Q: How does an antibody grip a surface where an exposed leucine sits between two aspartates, with basic side chains close by? That is the problem posed by this site on ribonuclease P protein component 1 from Nitrososphaerota.

The target sequence is: MTSPENVLVHEIIGLDAKIVESTDPTLEGVSGSIVFETKNMISIRSDLDSSVKQIAKRAAKKIEIKTHFGVCFISGSSLIGRPEDRISRLNN

The starting antibody Fv is: VH: QVQLQQPGAELVKPGASVKMSCKASGYTETNYLDTWVKQRPGQGLEWIGDIESNTGKTNYNEKFKSKATLTVDTSSSTAYMQLRSLTSEDSAVYYCARRGGISFSTGSLSLYWGQGTSVTVSS VL: DIVLTQSPVSLAVSLGQRATISCRASESLDKNGTEVMYWYQQKPGQAPKLLIYRASNLASGIPARFSGSGSRTDFTLTIHPVEADDVATYYCQQTNNGLNTFGGGTKLEIK

Folding the sequences together gives this model.
């Protein structure tokens, strides 16, 4: 189960997200469900028109993510890599 | 409170064009989708198309691609639809609706409707 | 285009009873567990009012006696218990791939 405390080490596909700040202004306010993820990208199915928006993780300065147990804010750069690779960066 | 203001009625002649507005007040989101819907008397809802505020990207129902043009002025929070080459088939109520993303704190979808513009095309 | 077929075209339901309205899509609306299906209520002379989004989520301010269910091609709006204020026409809408369609509508009456 994904929570604010573990989002960086979990697969995020299926979670709702909103791009709060971005280096690309046309991506700000993009929100919807995360439908695909690669090392450097996330894809969001837009709440507005159901189109899939591809967002570079490095371009997303602040992402609001709704987890099963709460909402958190993270940077796209902290999501770089797949979940299994992220856990190695975060563990002691 | 958020309101979408549309002109109440337009009386136009066949062959003319009409440009109608949909002005939002109290609306604070910067990325939104403005949708236009047609309803002829006694009939159902028909989607015309929509326009996304951040990008200006439009999607049209193929039936309306040669009939309607959608624009948005983000500085005034106003969407516009122009209908061209009007015929009696265009006599209808035209609604605008503004849709934002889902609020994570409330779980609510942001969606507001105008009251509609009644267009009458008379010879 | 995705065709939405609503049934019945009209129904009459006694106060306090259950109304069930069906919407069938000509192709699946499921995208990774997300159903792009919406339900609206429209009373005469008024704009449509959102009831349900993403097939099953109750919109803000809508009473809990409204509910949505279904997936892929088969969707249902349920009203229980039916009240006099529910006399209206109900529409389903899909937004798959940015191209929208509405169902033909279902008129609800009190018998």
């Amino acid at each position: 189960m994904t929570s604010p405390e573990n989002v960086l080490v979990h697969e995020i596909i299926g979670l709702d997200a909103k791009i709060v700040e971005s280096t690309d202004p046309t991506l700000e306010g993009v929100s919807g469900s995360i439908v695909f993820e690669t090392k450097n990208m996330i894809s969001i199915r837009s709440d507005l028109d159901s189109s899939v928006k591809q967002i570079a993780k490095r371009a997303a300065k602040k992402i609001e993510i709704k987890t099963h147990f709460g909402v958190c804010f993270i940077s796209g750069s902290s999501l770089i890599g797949r979940p299994e690779d992220r856990i190695s960066r975060l563990n002691n | 409170q958020v309101q979408l203001q549309q002109p109440g009625a337009e009386l136009v002649k066949p062959g003319a064009s009409v440009k109608m507005s949909c002005k939002a007040s109290g609306y604070t989101e910067t990325n939104y989708l403005d949708t236009w819907v047609k309803q002829r008397p006694g009939q159902g809802l028909e989607w015309i198309g929509d326009i996304e505020s951040n990008t200006g990207k439009t999607n049209y129902n193929e039936k309306f691609k040669s009939k309607a043009t959608l624009t948005v002025d983000t500085s005034s929070s106003t969407a516009y639809m122009q209908l061209r080459s009007l015929t009696s088939e265009d006599s209808a109520v035209y609604y605008c609706a503004r849709r934002g993303g889902i609020s994570f704190s409330t779980g609510s979808l942001s969606l507001y409707w105008g009251q509609g513009t009644s267009v009458t095309v008379s010879s | 285009d995705i065709v939405l077929t609503q049934s019945p075209v009209s129904l009459a339901v006694s106060l306090g009873q259950r109304a069930t309205i069906s919407c069938r899509a000509s192709e699946s609306l499921d995208k990774n567990g997300t159903e792009v299906m919406y339900w609206y209520q429209q009373k005469p002379g008024q704009a449509p009012k959102l009831l349900i989004y993403r097939a099953s989520n109750l919109a803000s301010g809508i009473p809990a006696r409204f509910s949505g269910s279904g997936s892929r091609t088969d969707f249902t709006l349920t009203i229980h218990p039916v009240e006099a204020d529910d006399v209206a026409t109900y529409y389903c809408q899909q937004t798959n791939n940015g191209l929208n369609t509405f169902g033909g509508g279902t008129k609800l009456e009190i018998k």

A: It has to cover the nonpolar parts while accommodating charges of both signs. All structures and effects here are computed, not measured, and come from comparing how a structure prediction model rates each interface. HC and LC mark the antibody's heavy and light chains, residues without a chain label belong to the target, and numbering is sequential along each chain.

In the starting model, HC L33 and HC R99 rest against L48, while HC R99, HC I102 and LC G98 hydrogen-bond to the D47–D49 loop. HC F104 lies across the strands bearing A17 and E64.

Q: What does HC R99P/G101L do?

A: It is predicted to be severely damaging. HC R99 in CDR-H3 normally bonds to the D47 backbone, and HC G101 grazes S31, D47 and L48. The variant has no reliable placement on the target. Proline removes a hydrogen-bond donor and leucine adds bulk, so either could be responsible.

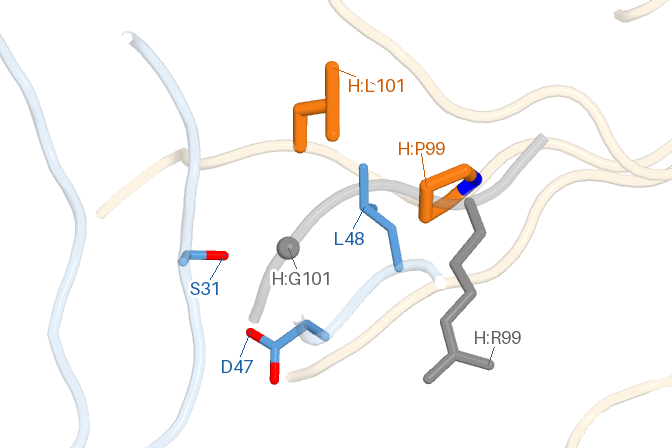
HC R99P/G101L overlaid on the earlier pose near S31, D47 and L48, with old side chains gray, new ones orange and target residues blue. Here and below, any dashes link polar atoms that lie close in one sampled model; the description keeps to bonds found in a majority of the models.

Q: And LC N32D/V36S, in CDR-L1?

A: This pair is predicted to be advantageous, and the variant becomes the working design. LC N32 only brushes V35, whereas the aspartate sits against it and forms a salt bridge with R45. LC S36 gives up the valine's faint contact with R45 and stays near S50. The new charge pair is the likelier cause, though neither mutation is tested alone.

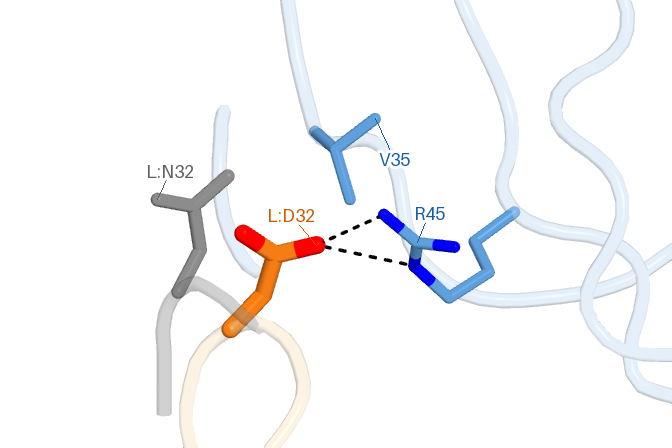
LC N32D with target V35 and R45.

Q: What about HC N31R/F104R with LC R54K?

A: The prediction is strongly damaging. HC R104 bonds to the A17 backbone and pairs with E64, but surrenders most of the phenylalanine's broad packing. HC R31 reaches beyond G29 to T26, V30 and L48, bringing its positive charge near K53. LC K54 gains a salt bridge with D47, while HC K57 and LC G98 lose their bonds to D49. The new polar contacts apparently cannot repay these costs.

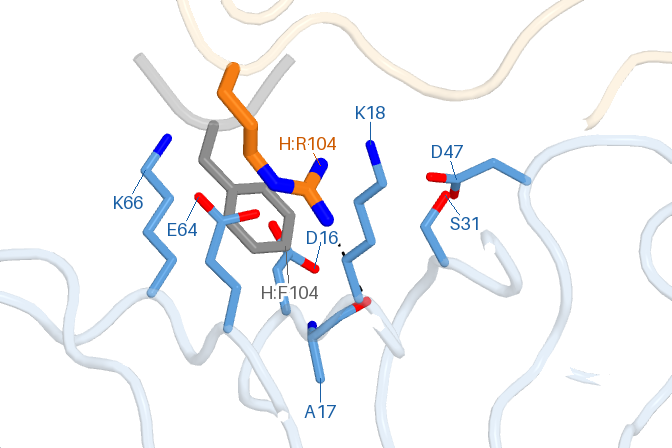
HC F104R among target residues including A17, K18, E64 and K66.

Q: How does HC N31L/R99Y fare?

A: It is predicted to be very damaging. The mutations replace an asparagine resting on G29 and the arginine that holds the D47 backbone. No dependable pose emerges, so the new contacts are unknown and the blame cannot be divided.

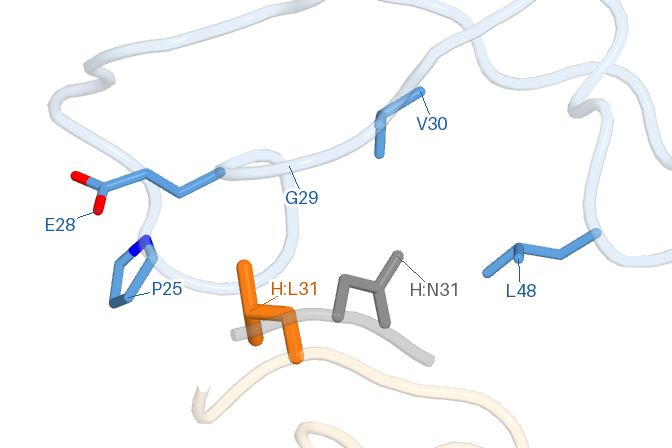
HC N31L overlaid on the earlier pose near E28, G29, V30 and L48.

Q: What happens with HC N59Q/R99S/I102V?

A: A severely damaging effect is predicted. Beforehand, HC N59 skims D49, and HC R99 and HC I102 both hold D47; afterwards, the antibody cannot be placed with confidence. Serine is probably too short to do the arginine's job, but the two milder substitutions may contribute.

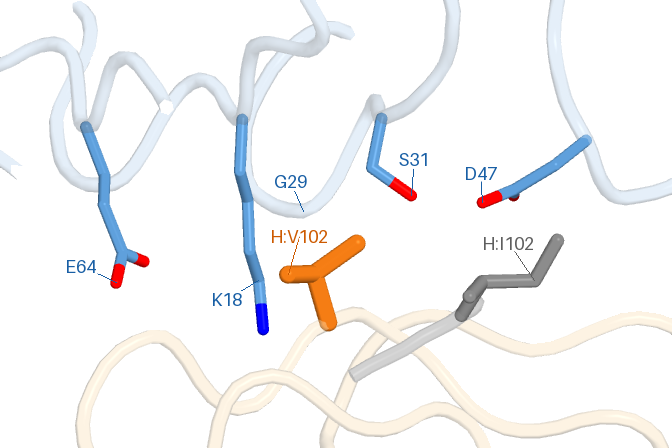
HC I102V overlaid on the earlier pose near K18, S31 and D47.

Q: And HC T55S alone, in CDR-H2?

A: It is predicted to be advantageous and joins the working design. Threonine and serine both only graze T26 and K53, so the local contacts do not explain the gain. Nearby, HC E52 now leans on L48 and HC K57 hydrogen-bonds to S51, although HC D50 approaches the like-charged D49. Removing a methyl group may let the loop settle differently.

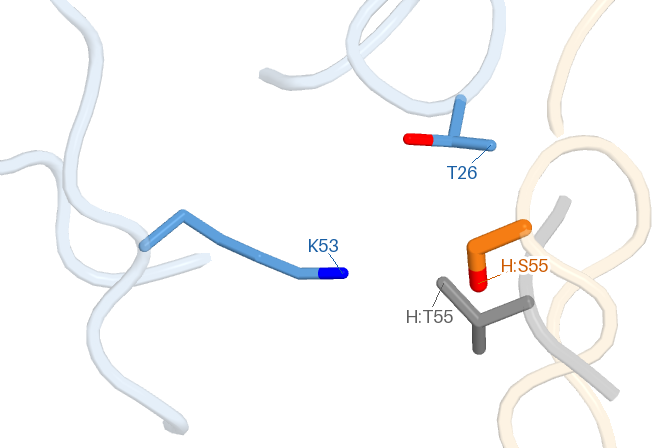
HC T55S with target T26 and K53.

Q: What does LC K31E/T95S give?

A: The variant is predicted to be highly damaging. LC K31 lies along R45 in the working design, and LC T95 bonds to the D49 backbone. Glutamate might seem a natural partner for R45, but there is no trustworthy pose to show such a pairing or explain the loss.

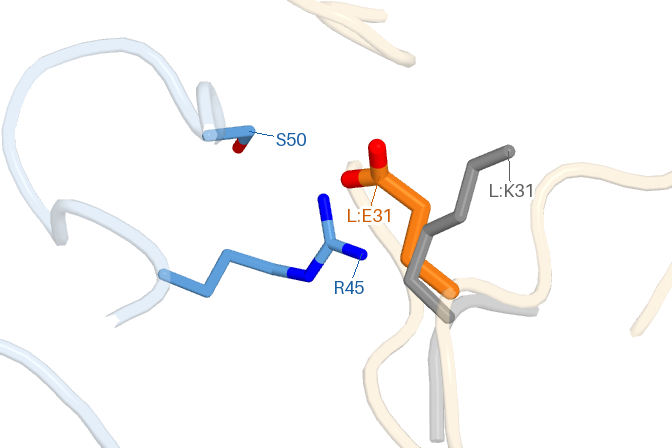
LC K31E overlaid on the earlier pose near R45 and S50.

Q: What about HC Y32L/L33D, in CDR-H1?

A: This is predicted to be strongly damaging. HC Y32 brushes L48 and HC L33 presses against it, while the variant's placement is uncertain. Aspartate is a poor neighbor for a nonpolar leucine flanked by acids, which is a plausible cause, though losing the tyrosine may matter too.

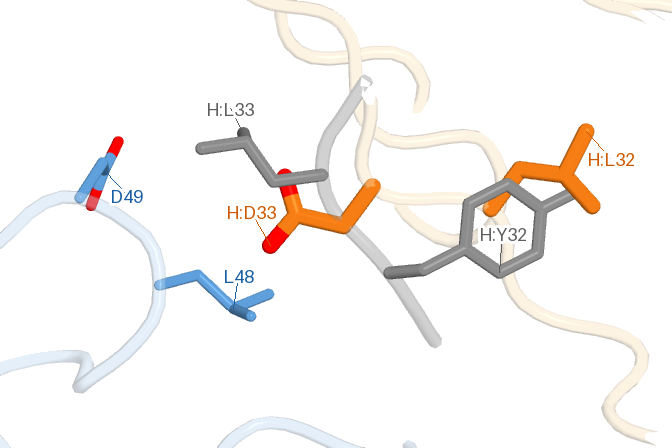
HC Y32L/L33D overlaid on the earlier pose near L48 and D49.

Q: How does HC F104I fare with LC D30N/M37L?

A: The combination is predicted to be advantageous, and all three mutations enter the working design. HC I104 covers much the same patch as phenylalanine, trading I65 for K18. Neither LC position steadily touches the target before or after.

Elsewhere, HC R99 gains a salt bridge with D47, HC I102 settles against that residue, and HC D50 is no longer close to D49. LC T95 exchanges its hydrogen bond to D49 for packing. The smaller hydrophobic side chain may seat CDR-H3 better, but the LC mutations could act indirectly.

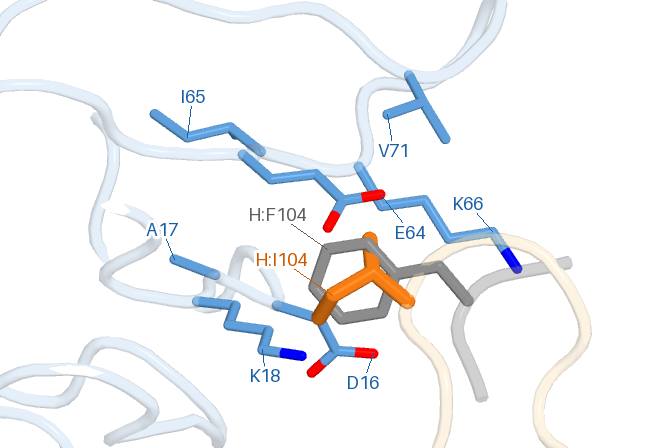
HC F104I with target D16, A17, K18, E64, I65, K66 and V71.

Q: And next door, HC S105K?

A: It is predicted to be tolerated, with essentially no change, so the working design keeps serine. Both residues merely skim E64 and V71. Lysine also brushes K66 but forms no salt bridge with E64, which suggests a peripheral position.

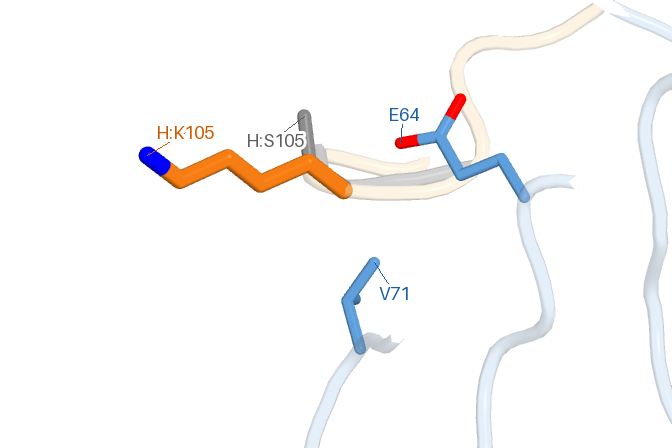
HC S105K with target E64 and V71.

Q: What do the aromatic residues of HC N31F/N54Y do?

A: Together they are predicted to be very damaging. HC F31 extends its contacts from G29 to V30, L48 and K53. HC Y54 stays against T26 but loses the asparagine's bond to the E28 backbone. The links from HC K57 to S51 and from HC R99 to the D47 charge also disappear, although LC R54 pairs with D47. The rings may gain packing by displacing polar contacts.

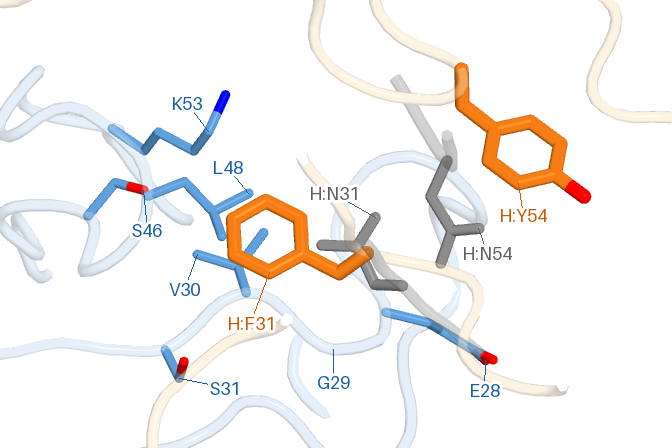
HC N31F/N54Y among target residues including E28, G29, V30, L48 and K53.

Q: What about HC I104F with LC K31V?

A: The predicted effect is severely damaging. The restored phenylalanine covers the same patch except for V71, and LC V31 still touches R45. Farther away, HC E52 leaves L48, HC K57 releases S51, and HC R99 loses its salt bridge. Earlier working designs accommodate phenylalanine, so removing the lysine may matter, but the two effects are not separated.

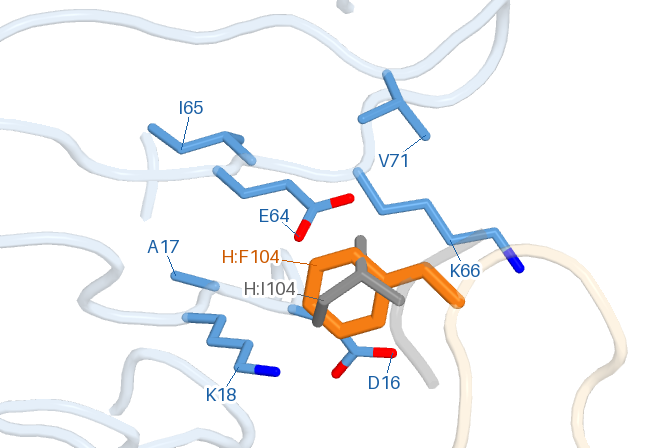
HC I104F with target D16, A17, K18, E64, I65, K66 and V71.

Q: And HC L33F by itself?

A: This single mutation is predicted to be highly damaging. Phenylalanine meets L48 as leucine does, but HC E52 loses its contact there and HC K57 lets go of both D49 and S51. A new salt bridge from LC R54 to D47 does not compensate. The larger ring seems to push CDR-H2 out of position.

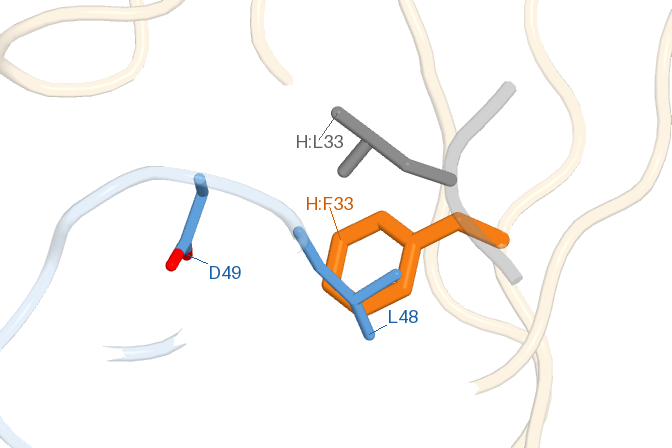
HC L33F with target L48 and D49.

Q: How does HC N31Y/I102M turn out?

A: It is predicted to be strongly damaging. The tyrosine keeps G29, adds V30 and L48, and hydrogen-bonds to S46. The methionine preserves the backbone bond to D47 but not the isoleucine's packing. HC K57 again loses both partners, and HC E52 leaves L48 and comes near the like-charged D49. Extra bulk in CDR-H1 may be disturbing CDR-H2, though methionine could share the blame.

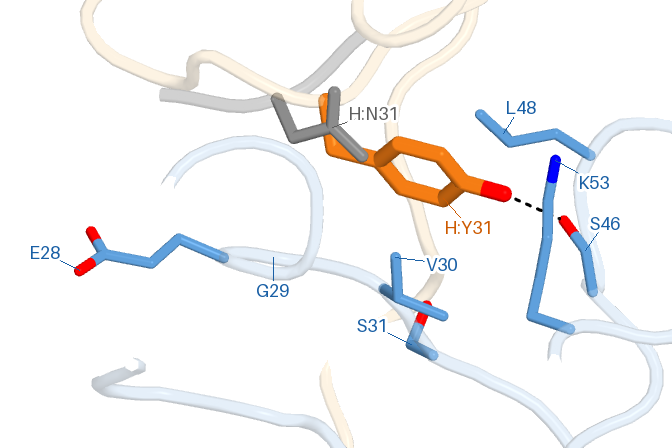
HC N31Y among target residues including G29, V30, S46 and L48.

Q: What happens with HC K57T/R99F?

A: The pair is predicted to be damaging, though less so than the other losing variants. HC T57 makes no steady contact, forfeiting the lysine's salt bridge with D49 and bond to S51. HC F99 lies against D47 and L48 without the arginine's polar interactions, and HC N59 loses its bond to D49. A pose thus survives without the arginine, but removing two positive partners of this acidic loop probably accounts for the decline.

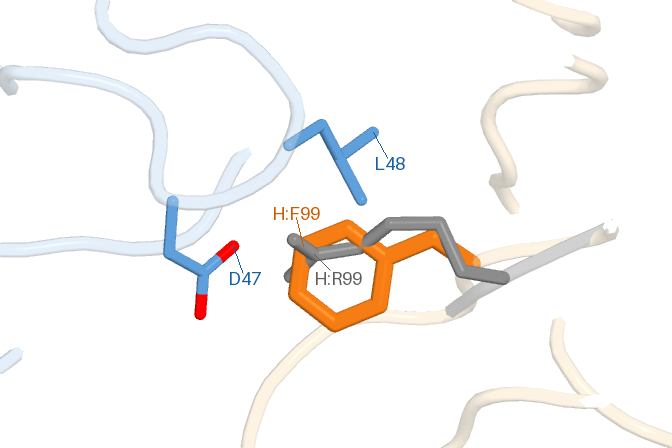
HC R99F with target D47 and L48.

Q: And LC D32E?

A: Glutamate is predicted to be tolerated, leaving things about level, and aspartate stays in the working design. The longer side chain keeps the V35 contact and the R45 salt bridge, adding some packing against R45. Charge appears to matter more than reach here.

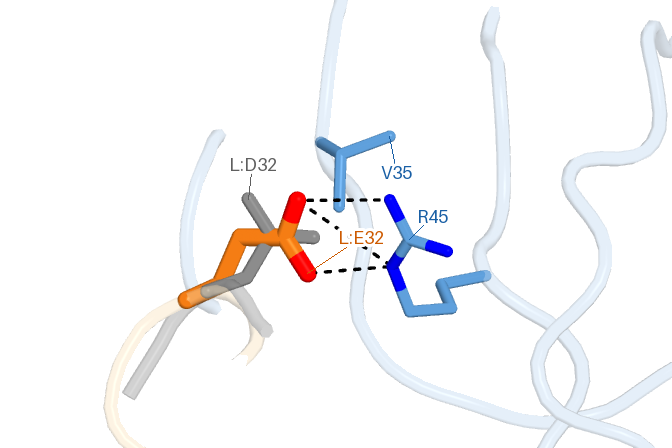
LC D32E with target V35 and R45.

Q: What does HC L33Y/E52R/N54P do?

A: It is predicted to be severely damaging, and no credible pose remains. Tyrosine enlarges the residue facing L48, arginine reverses the charge that pairs with K53, and proline removes the amide that bonds to the E28 backbone. Any of these could contribute.

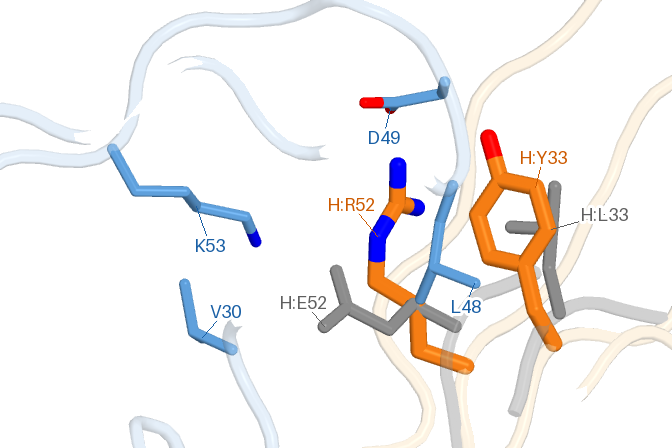
HC L33Y/E52R overlaid on the earlier pose near V30, L48, D49 and K53.

Q: Which design is best overall?

A: The working design carrying HC T55S/F104I and LC D30N/N32D/V36S/M37L is predicted to be far better than the start, with a confidently modelled interface.

Its sequence is: VH: QVQLQQPGAELVKPGASVKMSCKASGYTETNYLDTWVKQRPGQGLEWIGDIESNSGKTNYNEKFKSKATLTVDTSSSTAYMQLRSLTSEDSAVYYCARRGGISISTGSLSLYWGQGTSVTVSS VL: DIVLTQSPVSLAVSLGQRATISCRASESLNKDGTESLYWYQQKPGQAPKLLIYRASNLASGIPARFSGSGSRTDFTLTIHPVEADDVATYYCQQTNNGLNTFGGGTKLEIK

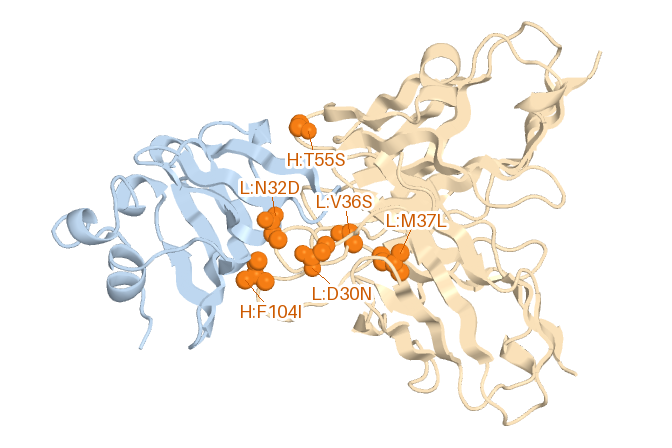
The whole final complex, with the target pale blue, the antibody pale orange and side chains that differ from the start as orange spheres.

Q: So what does this target want from a binder?

A: The predictions favor a snug cover for L48 and positive partners for the acids beside it: leucine at HC 33, arginine at HC 99 for D47, and lysine at HC 57 for D49. HC N59 and the backbones of HC I102 and LC G98 add hydrogen bonds to this loop. Around it, they favor glutamate at HC 52 facing K53, either acid at LC 32 facing R45, and a hydrophobic residue such as isoleucine at HC 104. Small polar residues suit HC 31, 54 and 55, and lysine is best retained at LC 31.

They disfavor phenylalanine at HC 33. With less certainty, because those mutations come in groups, they also disfavor bulk at HC 31 or 54, charge at HC 33 or 104, and replacing HC R99. Added contacts bring no predicted benefit in variants that also loosen the polar network around D47, D49 and S51.